# Designing a nanobody against the HPr-like protein Crh

A methionine, with its long and flexible hydrophobic side chain, sits in a helical patch of the HPr-like protein Crh from Bacillaceae. An arginine on a strand and a few loop residues flank the patch, which is the site addressed by this nanobody (VHH).

Target sequence: MVEKTVVVGVEPGLQASAAAGFVQKANSFAAEIFLEKNNRRVNAKSIMGLLSLAVASGETVTLIGDGADDQAGIDALTAFLTEPTKV

Starting nanobody: QVQLQESGGGLVQAGGSLRLSCAASGSTFSALAFGWYRQAPGKLRELVAAIGRSGSTFYADSVKGRFTISRDNAKNTVYLQMNSLKAEDTAVYYCNANGFRGDEYAQYWGQGTQVTVSS

The predicted pose of the binder on its target:
């Protein structure tokens, strides 16, 4: 199990295409992956879960990975969350 | 506890338009994210469109440019405007709400409304 706290750098946050891209990347890993904000946790592989959290740029979130490729998954999603606006 | 009631389904000719409504009750509407799913006979239920708490939208590639999801927080209602309808859009359409009861994630589903597109 891997747990990492990340400050969200993507603008304006995890919404629209950014949310879709995040979920798509999370689904490429076999590990279970969760995203947590303010004690509220959702499955990172669920677009509806992400949209219900309403994660904005500059907010602090926690990534939780559990499975064979959990470290790789958390590293990839950390990079996604911290990279400047792309695509 | 949230209750969802879909309406606006029916029979329409290909190329036509239809607007689905989803009335929500039992919780603070503005704290919920909403999605429209559809399921055709023999197929898996698929997400068609979603709208977040901030009004951010998502669309499946198969409906992008033809369908528009919107929400009216004053009326506690979510809409799906469906334009340029095709036979392959025929399905039962379900409203879905997602939110939190305290810190606990919760999902809610409507009963579904039938949309049939004739050629």
């Amino acid at each position: 199990m891997v747990e990492k706290t990340v400050v969200v750098g993507v603008e304006p946050g995890l919404q629209a295409s950014a949310a879709a891209g995040f979920v798509q990347k999370a689904n490429s890993f076999a590990a279970e992956i969760f995203l947590e904000k303010n004690n509220r946790r959702v499955n990172a592989k669920s677009i509806m879960g992400l949209l219900s959290l309403a994660v904005a740029s500059g907010e602090t979130v926690t990534l939780i990975g559990d499975g064979a490729d959990d470290q790789a998954g958390i590293d990839a999603l950390t990079a996604f969350l911290t990279e400047p606006t792309k695509v | 506890q949230v209750q969802l009631q879909e309406s606006g389904g029916g029979l329409v000719q290909a190329g036509g338009s239809l607007r689905l409504s989803c009335a929500a009750s039992g919780s603070t509407f503005s704290a919920l994210a909403f999605g429209w799913y559809r399921q055709a006979p023999g197929k898996l239920r698929e997400l068609v469109a979603a709208i977040g708490r901030s009004g951010s939208t998502f669309y499946a590639d198969s409906v992008k440019g033809r369908f528009t999801i919107s929400r009216d927080n004053a009326k506690n209602t979510v809409y799906l405007q469906m334009n340029s309808l095709k036979a392959e859009d025929t399905a039962v359409y379900y409203c879905n709400a997602n939110g939190f009861r305290g810190d606990e994630y919760a999902q809610y589903w409507g009963q579904g409304t039938q949309v049939t597109v004739s050629s």

Structures and outcomes alike are computed, so each verdict comes from a model and not an experiment. Numbering runs sequentially along each chain, without an antibody scheme. Every mutant is built on the running best, initially the starting nanobody, and compared with it. Changes are always in the binder.

## 1. R to M at position 53, T to W at position 57

In CDR2, binder R53 rests against target S52, near the like charge of target R40, while binder T57 grazes target A16. Predicted affinity is essentially unchanged, and neither change is kept.

The methionine still meets target S52, and the tryptophan remains peripheral. Binder L47 gains contact with target M48, but binder S56 loses its hydrogen bond to the target A16 backbone, so gains and losses may cancel.

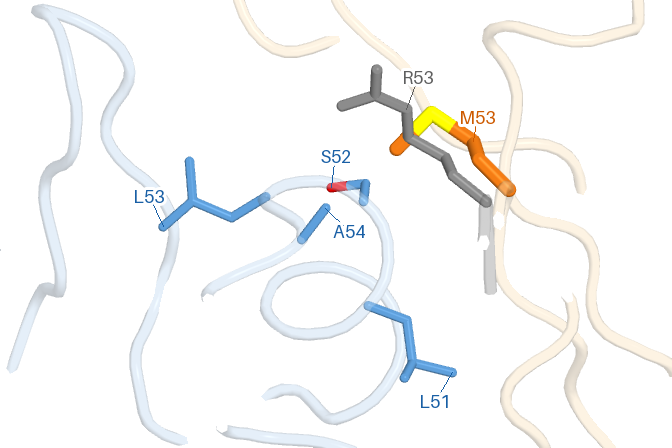
R to M at position 53 beside target L51, S52, L53 and A54, with the old side chain gray, the new one orange and target residues blue. These views use one predicted model apiece and draw its polar contacts as dashes; a bond that most other predictions lack is treated as absent in the text.

## 2. Y to E at position 105

Binder Y105, in CDR3, lies against target V42 and G49 and hydrogen-bonds to the latter's backbone. Computed binding holds steady, and the tyrosine stays.

Glutamate retains only the V42 contact. A new hydrogen bond from binder N98 to target S52 may compensate, while binder S56 trades its bond to target A16 for packing.

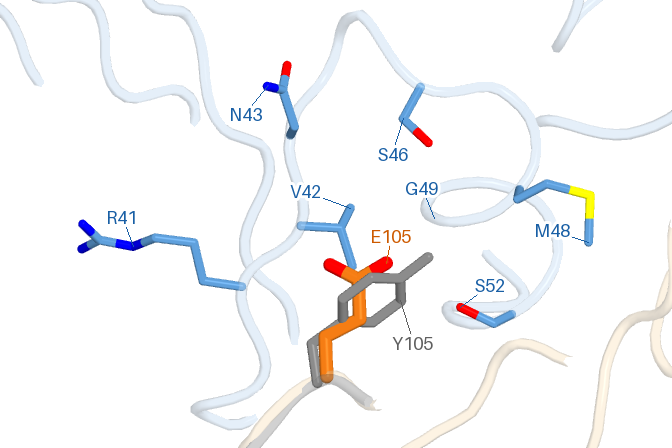
Y to E at position 105, with target V42, S46, M48, G49 and S52.

## 3. S to G at position 56, F to V at position 58

Both positions are in CDR2. Binder S56 contacts target Q15 and hydrogen-bonds to the target A16 backbone, and binder F58 leans on target A20 and I47. Predicted affinity increases, making this mutant the running best.

Glycine hardly reaches the target, whereas valine keeps both of the ring's partners and adds target A16. Smaller residues may let CDR2 settle more closely, though neither change is tested alone.

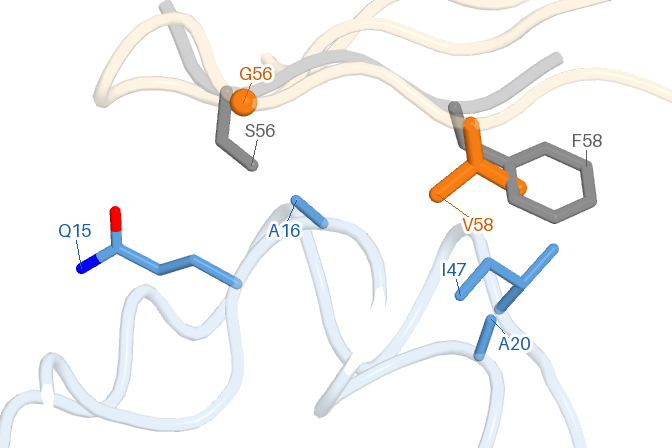
S to G at position 56 and F to V at position 58, with target Q15, A16, A20 and I47.

## 4. R to F at position 53

Still near target R40, binder R53 now touches target S52 and A54 and hydrogen-bonds to the S52 backbone. The change is expected to hurt and is discarded.

Phenylalanine keeps only the A54 contact. It removes the like charge, but its rigid ring seems unable to follow the surface to target S52.

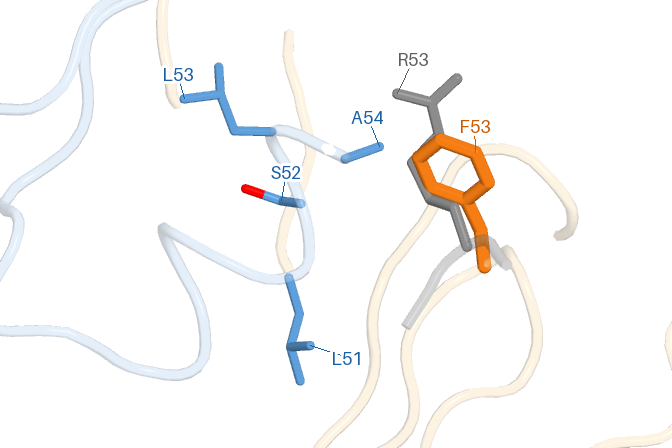
R to F at position 53, with target L51, S52, L53 and A54.

## 5. S to L at position 54

Binder S54, in CDR2, only brushes target Q15 in the running best. Predicted affinity stays about level, so serine remains.

Leucine reaches target Q15, A54 and A56. Why the added contact brings no gain is unclear.

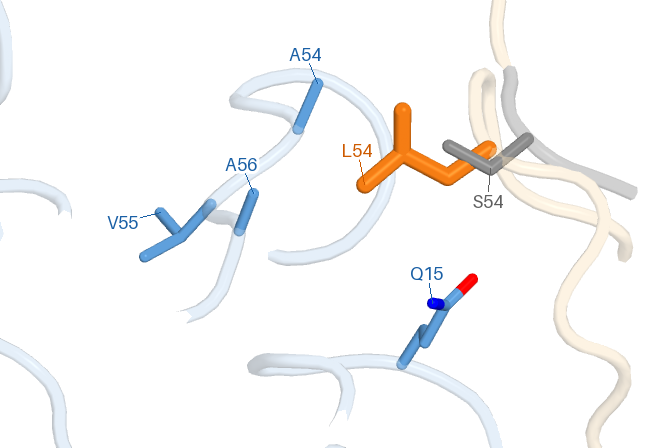
S to L at position 54, with target Q15, A54, V55 and A56.

## 6. A to W at position 50

The methyl group of binder A50, in CDR2, sits against target M48. Computed binding goes down sharply, and the mutant is dropped.

The model cannot place this nanobody on the target with confidence. There is probably too little room for an indole ring beside the methionine.

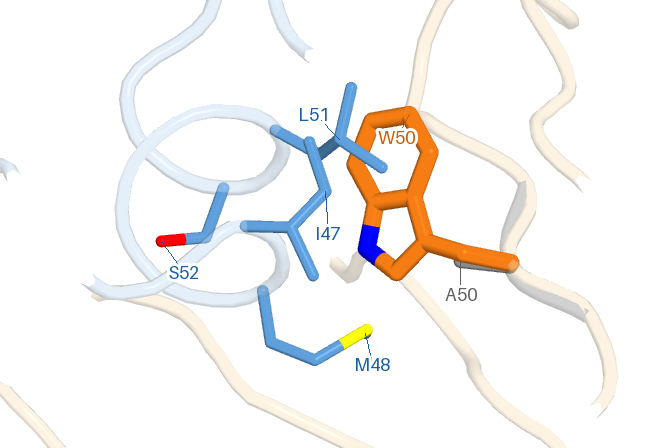
A to W at position 50, overlaid on the earlier design's pose, with target I47, M48, L51 and S52.

## 7. T to S at position 57, N to T at position 98

Binder T57 skims target A16, and binder N98, in CDR3, contacts target M48. Predicted affinity is higher, and both changes are carried forward.

Serine stays marginal, while threonine meets both target M48 and S52. Binder D103 gains a salt bridge with target R40, although binder A50 eases away from target M48. The compact threonine may seat CDR3 better, but its effect is not isolated.

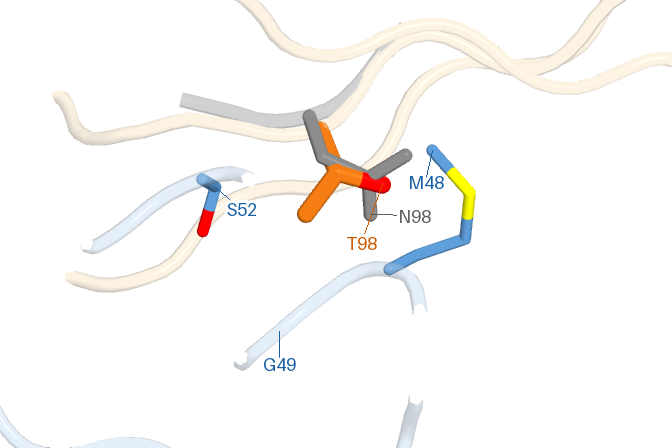
N to T at position 98, with target M48, G49 and S52.

## 8. R to I at position 53, T to Y at position 98

Binder R53 lies against target S52 and A54, and binder T98 against target M48 and S52. Together the changes are expected to hurt severely, and neither is retained.

Isoleucine misses target A54. Tyrosine adds target G49, but binder D103 loses its packing and salt bridge with target R40, and binder Y105 leaves target V42. The large ring may displace the rest of CDR3, though the isoleucine could also contribute.

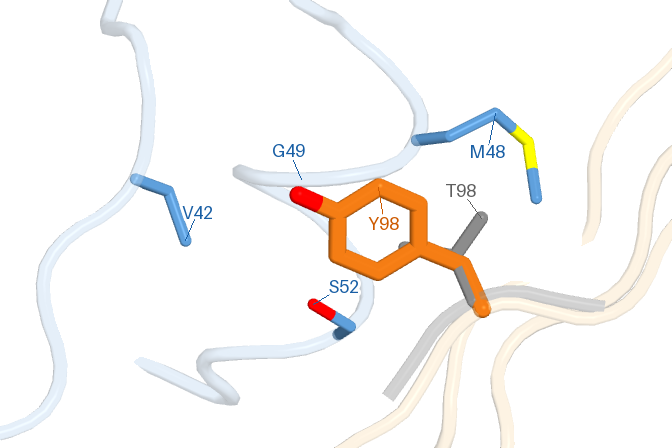
T to Y at position 98, with target V42, M48, G49 and S52.

## 9. G to A at position 52, S to M at position 57

These CDR2 residues make only glancing contact, binder G52 with target L51 and binder S57 with target A16. Predicted affinity decreases, leaving the running best in place.

Alanine now packs against target L51, while methionine gains nothing. The contacts do not explain the decline, although the loop may need glycine's backbone freedom.

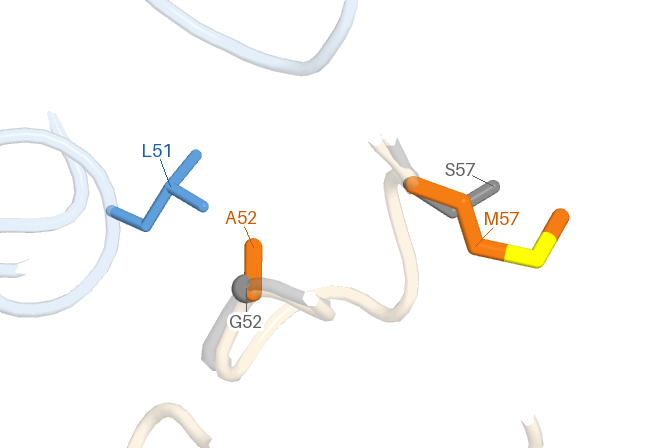
G to A at position 52 and S to M at position 57, with target L51.

## 10. G to R at position 35

Binder G35, in CDR1, is at the edge of contact with target M48. Predicted affinity is far lower, and glycine is kept.

No reliable complex emerges. A long, charged side chain probably crowds the space that the hydrophobic methionine occupies.

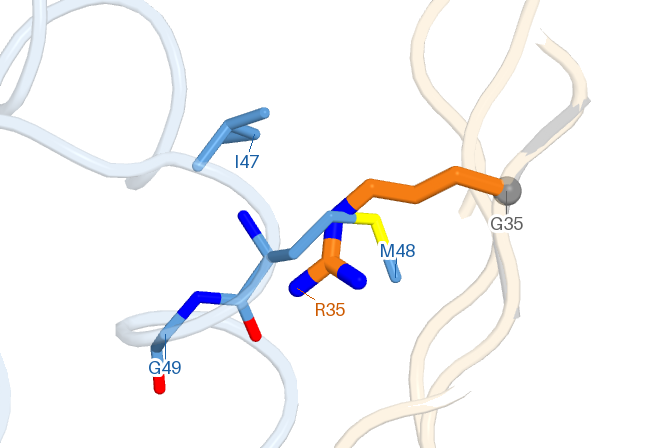
G to R at position 35, overlaid on the earlier design's pose, with target I47, M48 and G49.

## 11. N to G at position 96

At the base of CDR3, binder N96 lightly touches target M48. Computed binding goes down steeply, so the change is set aside.

Glycine is similarly marginal, but binder framework residue Y37 loses target M48, and binder D103 loses its packing and salt bridge with target R40. The asparagine may therefore support the binder's shape more than it contacts the target.

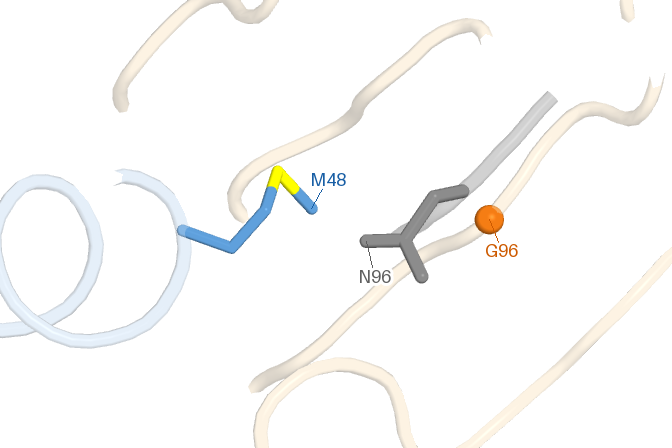
N to G at position 96, with target M48.

## 12. A to V at position 50, G to P at position 102

Binder A50 now only grazes target M48 and L51. In CDR3, the backbone of binder G102 hydrogen-bonds to target R40. Predicted affinity decreases greatly, and both changes are abandoned.

The model gives no dependable binding arrangement. Valine could crowd target M48, as tryptophan may have, while proline restricts the backbone and has no amide hydrogen. Either could be responsible.

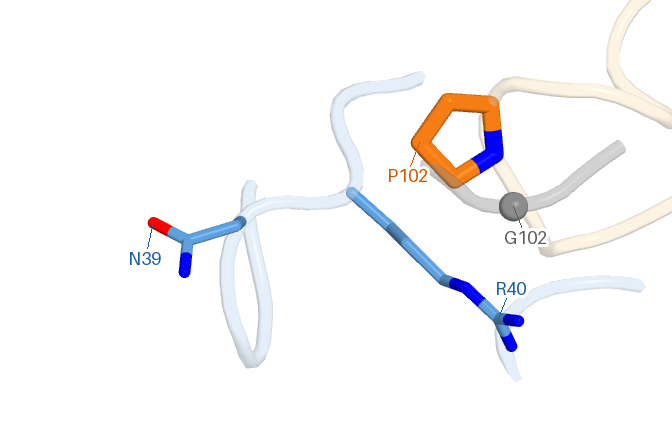
G to P at position 102, overlaid on the earlier design's pose, with target N39 and R40.

## 13. G to S at position 52, D to G at position 103

Binder G52 skims target L51, while binder D103 contacts target N39 and forms the salt bridge with target R40. Computed binding goes down, and the running best stands.

The new serine meets target L51, but G103 has no consistent partner. Binder G102 loses its hydrogen bond to target R40, and binder T98 and F100 leave target S52. Removing the acid plausibly loosens CDR3, though the serine may share the blame.

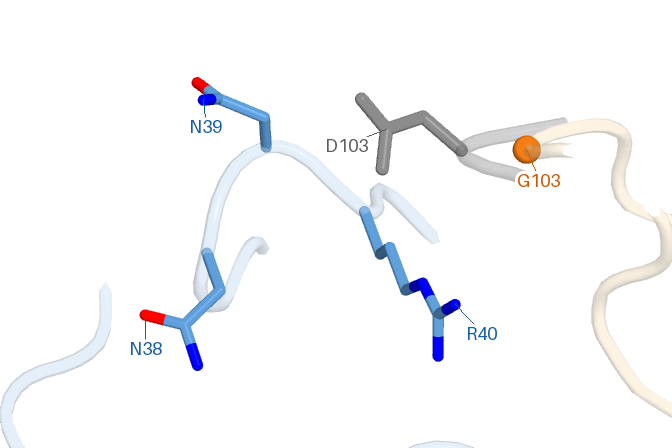
D to G at position 103, with target N38, N39 and R40.

## 14. R to L at position 53

Binder R53 still contacts target S52 and A54, with its positive charge close to target R40. The change is expected to help, and this mutant becomes the running best.

Leucine preserves both contacts without the like charge. Methionine, phenylalanine and isoleucine, tried in other backgrounds, each touched only one of these residues, suggesting that removing the charge pays when the shape also fits.

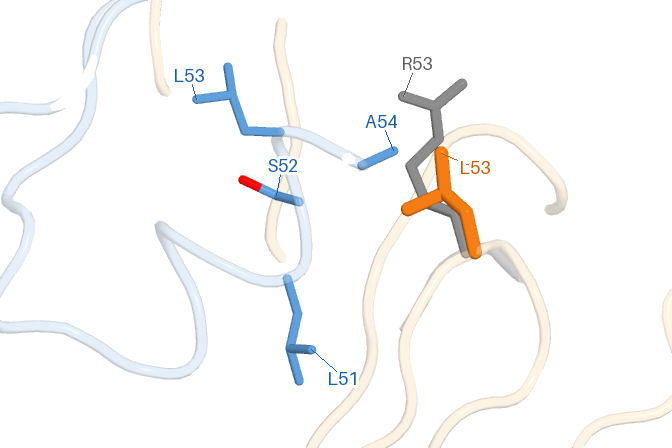
R to L at position 53, with target L51, S52, L53 and A54.

## 15. G to R at position 35, N to Q at position 96

Binder G35 and N96 both border target M48 with minimal contact. Predicted affinity is much lower, and neither change survives.

The nanobody's placement becomes uncertain. Arginine at position 35 did this alone in mutant 10, so little can be inferred about the glutamine.

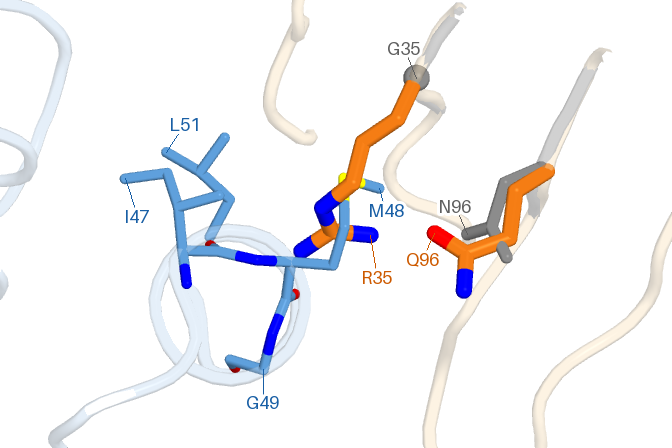
G to R at position 35 and N to Q at position 96, overlaid on the earlier design's pose, with target I47, M48, G49 and L51.

## 16. A to P at position 33, G to L at position 56

Binder A33, in CDR1, nestles against target L51 and S52, and binder G56 brushes target A16. The pair is expected to hurt badly and is not adopted.

Proline adds target M48, leucine presses on target A16, and binder L47 reaches target I47. However, binder L53 and T98 lose target S52, and binder D103 loses target N39. The added bulk may shift the nanobody away from these contacts, with neither change's share known.

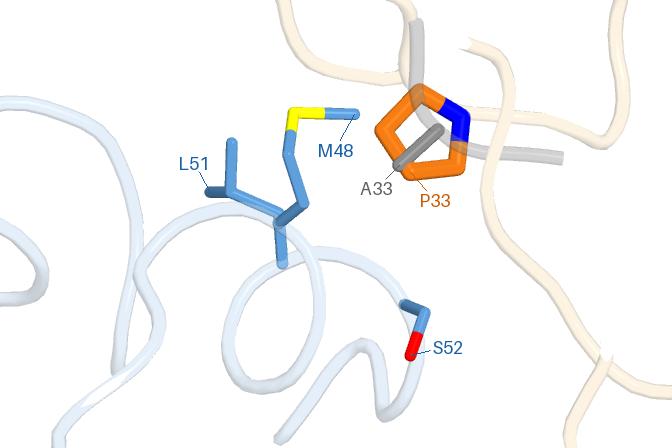
A to P at position 33, with target M48, L51 and S52.

## The final design

Mutant 14 is the overall best, with a confidently modelled interface and a predicted affinity far higher than at the start. It carries R to L at position 53, S to G at position 56, T to S at position 57, F to V at position 58 and N to T at position 98.

Final nanobody: QVQLQESGGGLVQAGGSLRLSCAASGSTFSALAFGWYRQAPGKLRELVAAIGLSGGSVYADSVKGRFTISRDNAKNTVYLQMNSLKAEDTAVYYCNATGFRGDEYAQYWGQGTQVTVSS

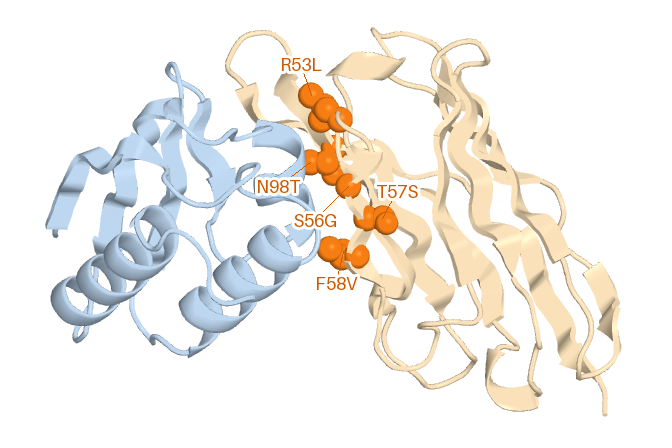
The whole final complex, with the target pale blue, the binder pale orange and side chains that differ from the start shown as orange spheres.

## What this target wants from a binder

The predictions favor room around target M48, which is met by binder Y37 and a compact T98 and bordered by binder G35, A50 and N96. Along the neighboring surface, they favor an uncharged leucine at binder position 53, spanning target S52 and A54. The small binder G56 and V58 are favored as a pair, with the valine against target A16 and I47.

Target R40 appears best served by an acid at binder position 103 and the backbone of binder G102. Binder F100 lays an aromatic ring against target R40, V42, S52 and L53, although it is never varied. Binder A33 and Y105 add packing, and binder S54 hydrogen-bonds to target Q15 in the final model, though positions 54 and 105 each tolerate a substitution.

The models argue against bulky residues at binder positions 35 and 50, glycine at 96, and arginine or phenylalanine at 53. Paired changes also counsel caution with proline at 33 or 102, tyrosine at 98 and any side chain at 52. Extra contact alone does not raise predicted affinity, especially when it comes at the cost of contacts with target S52 or R40.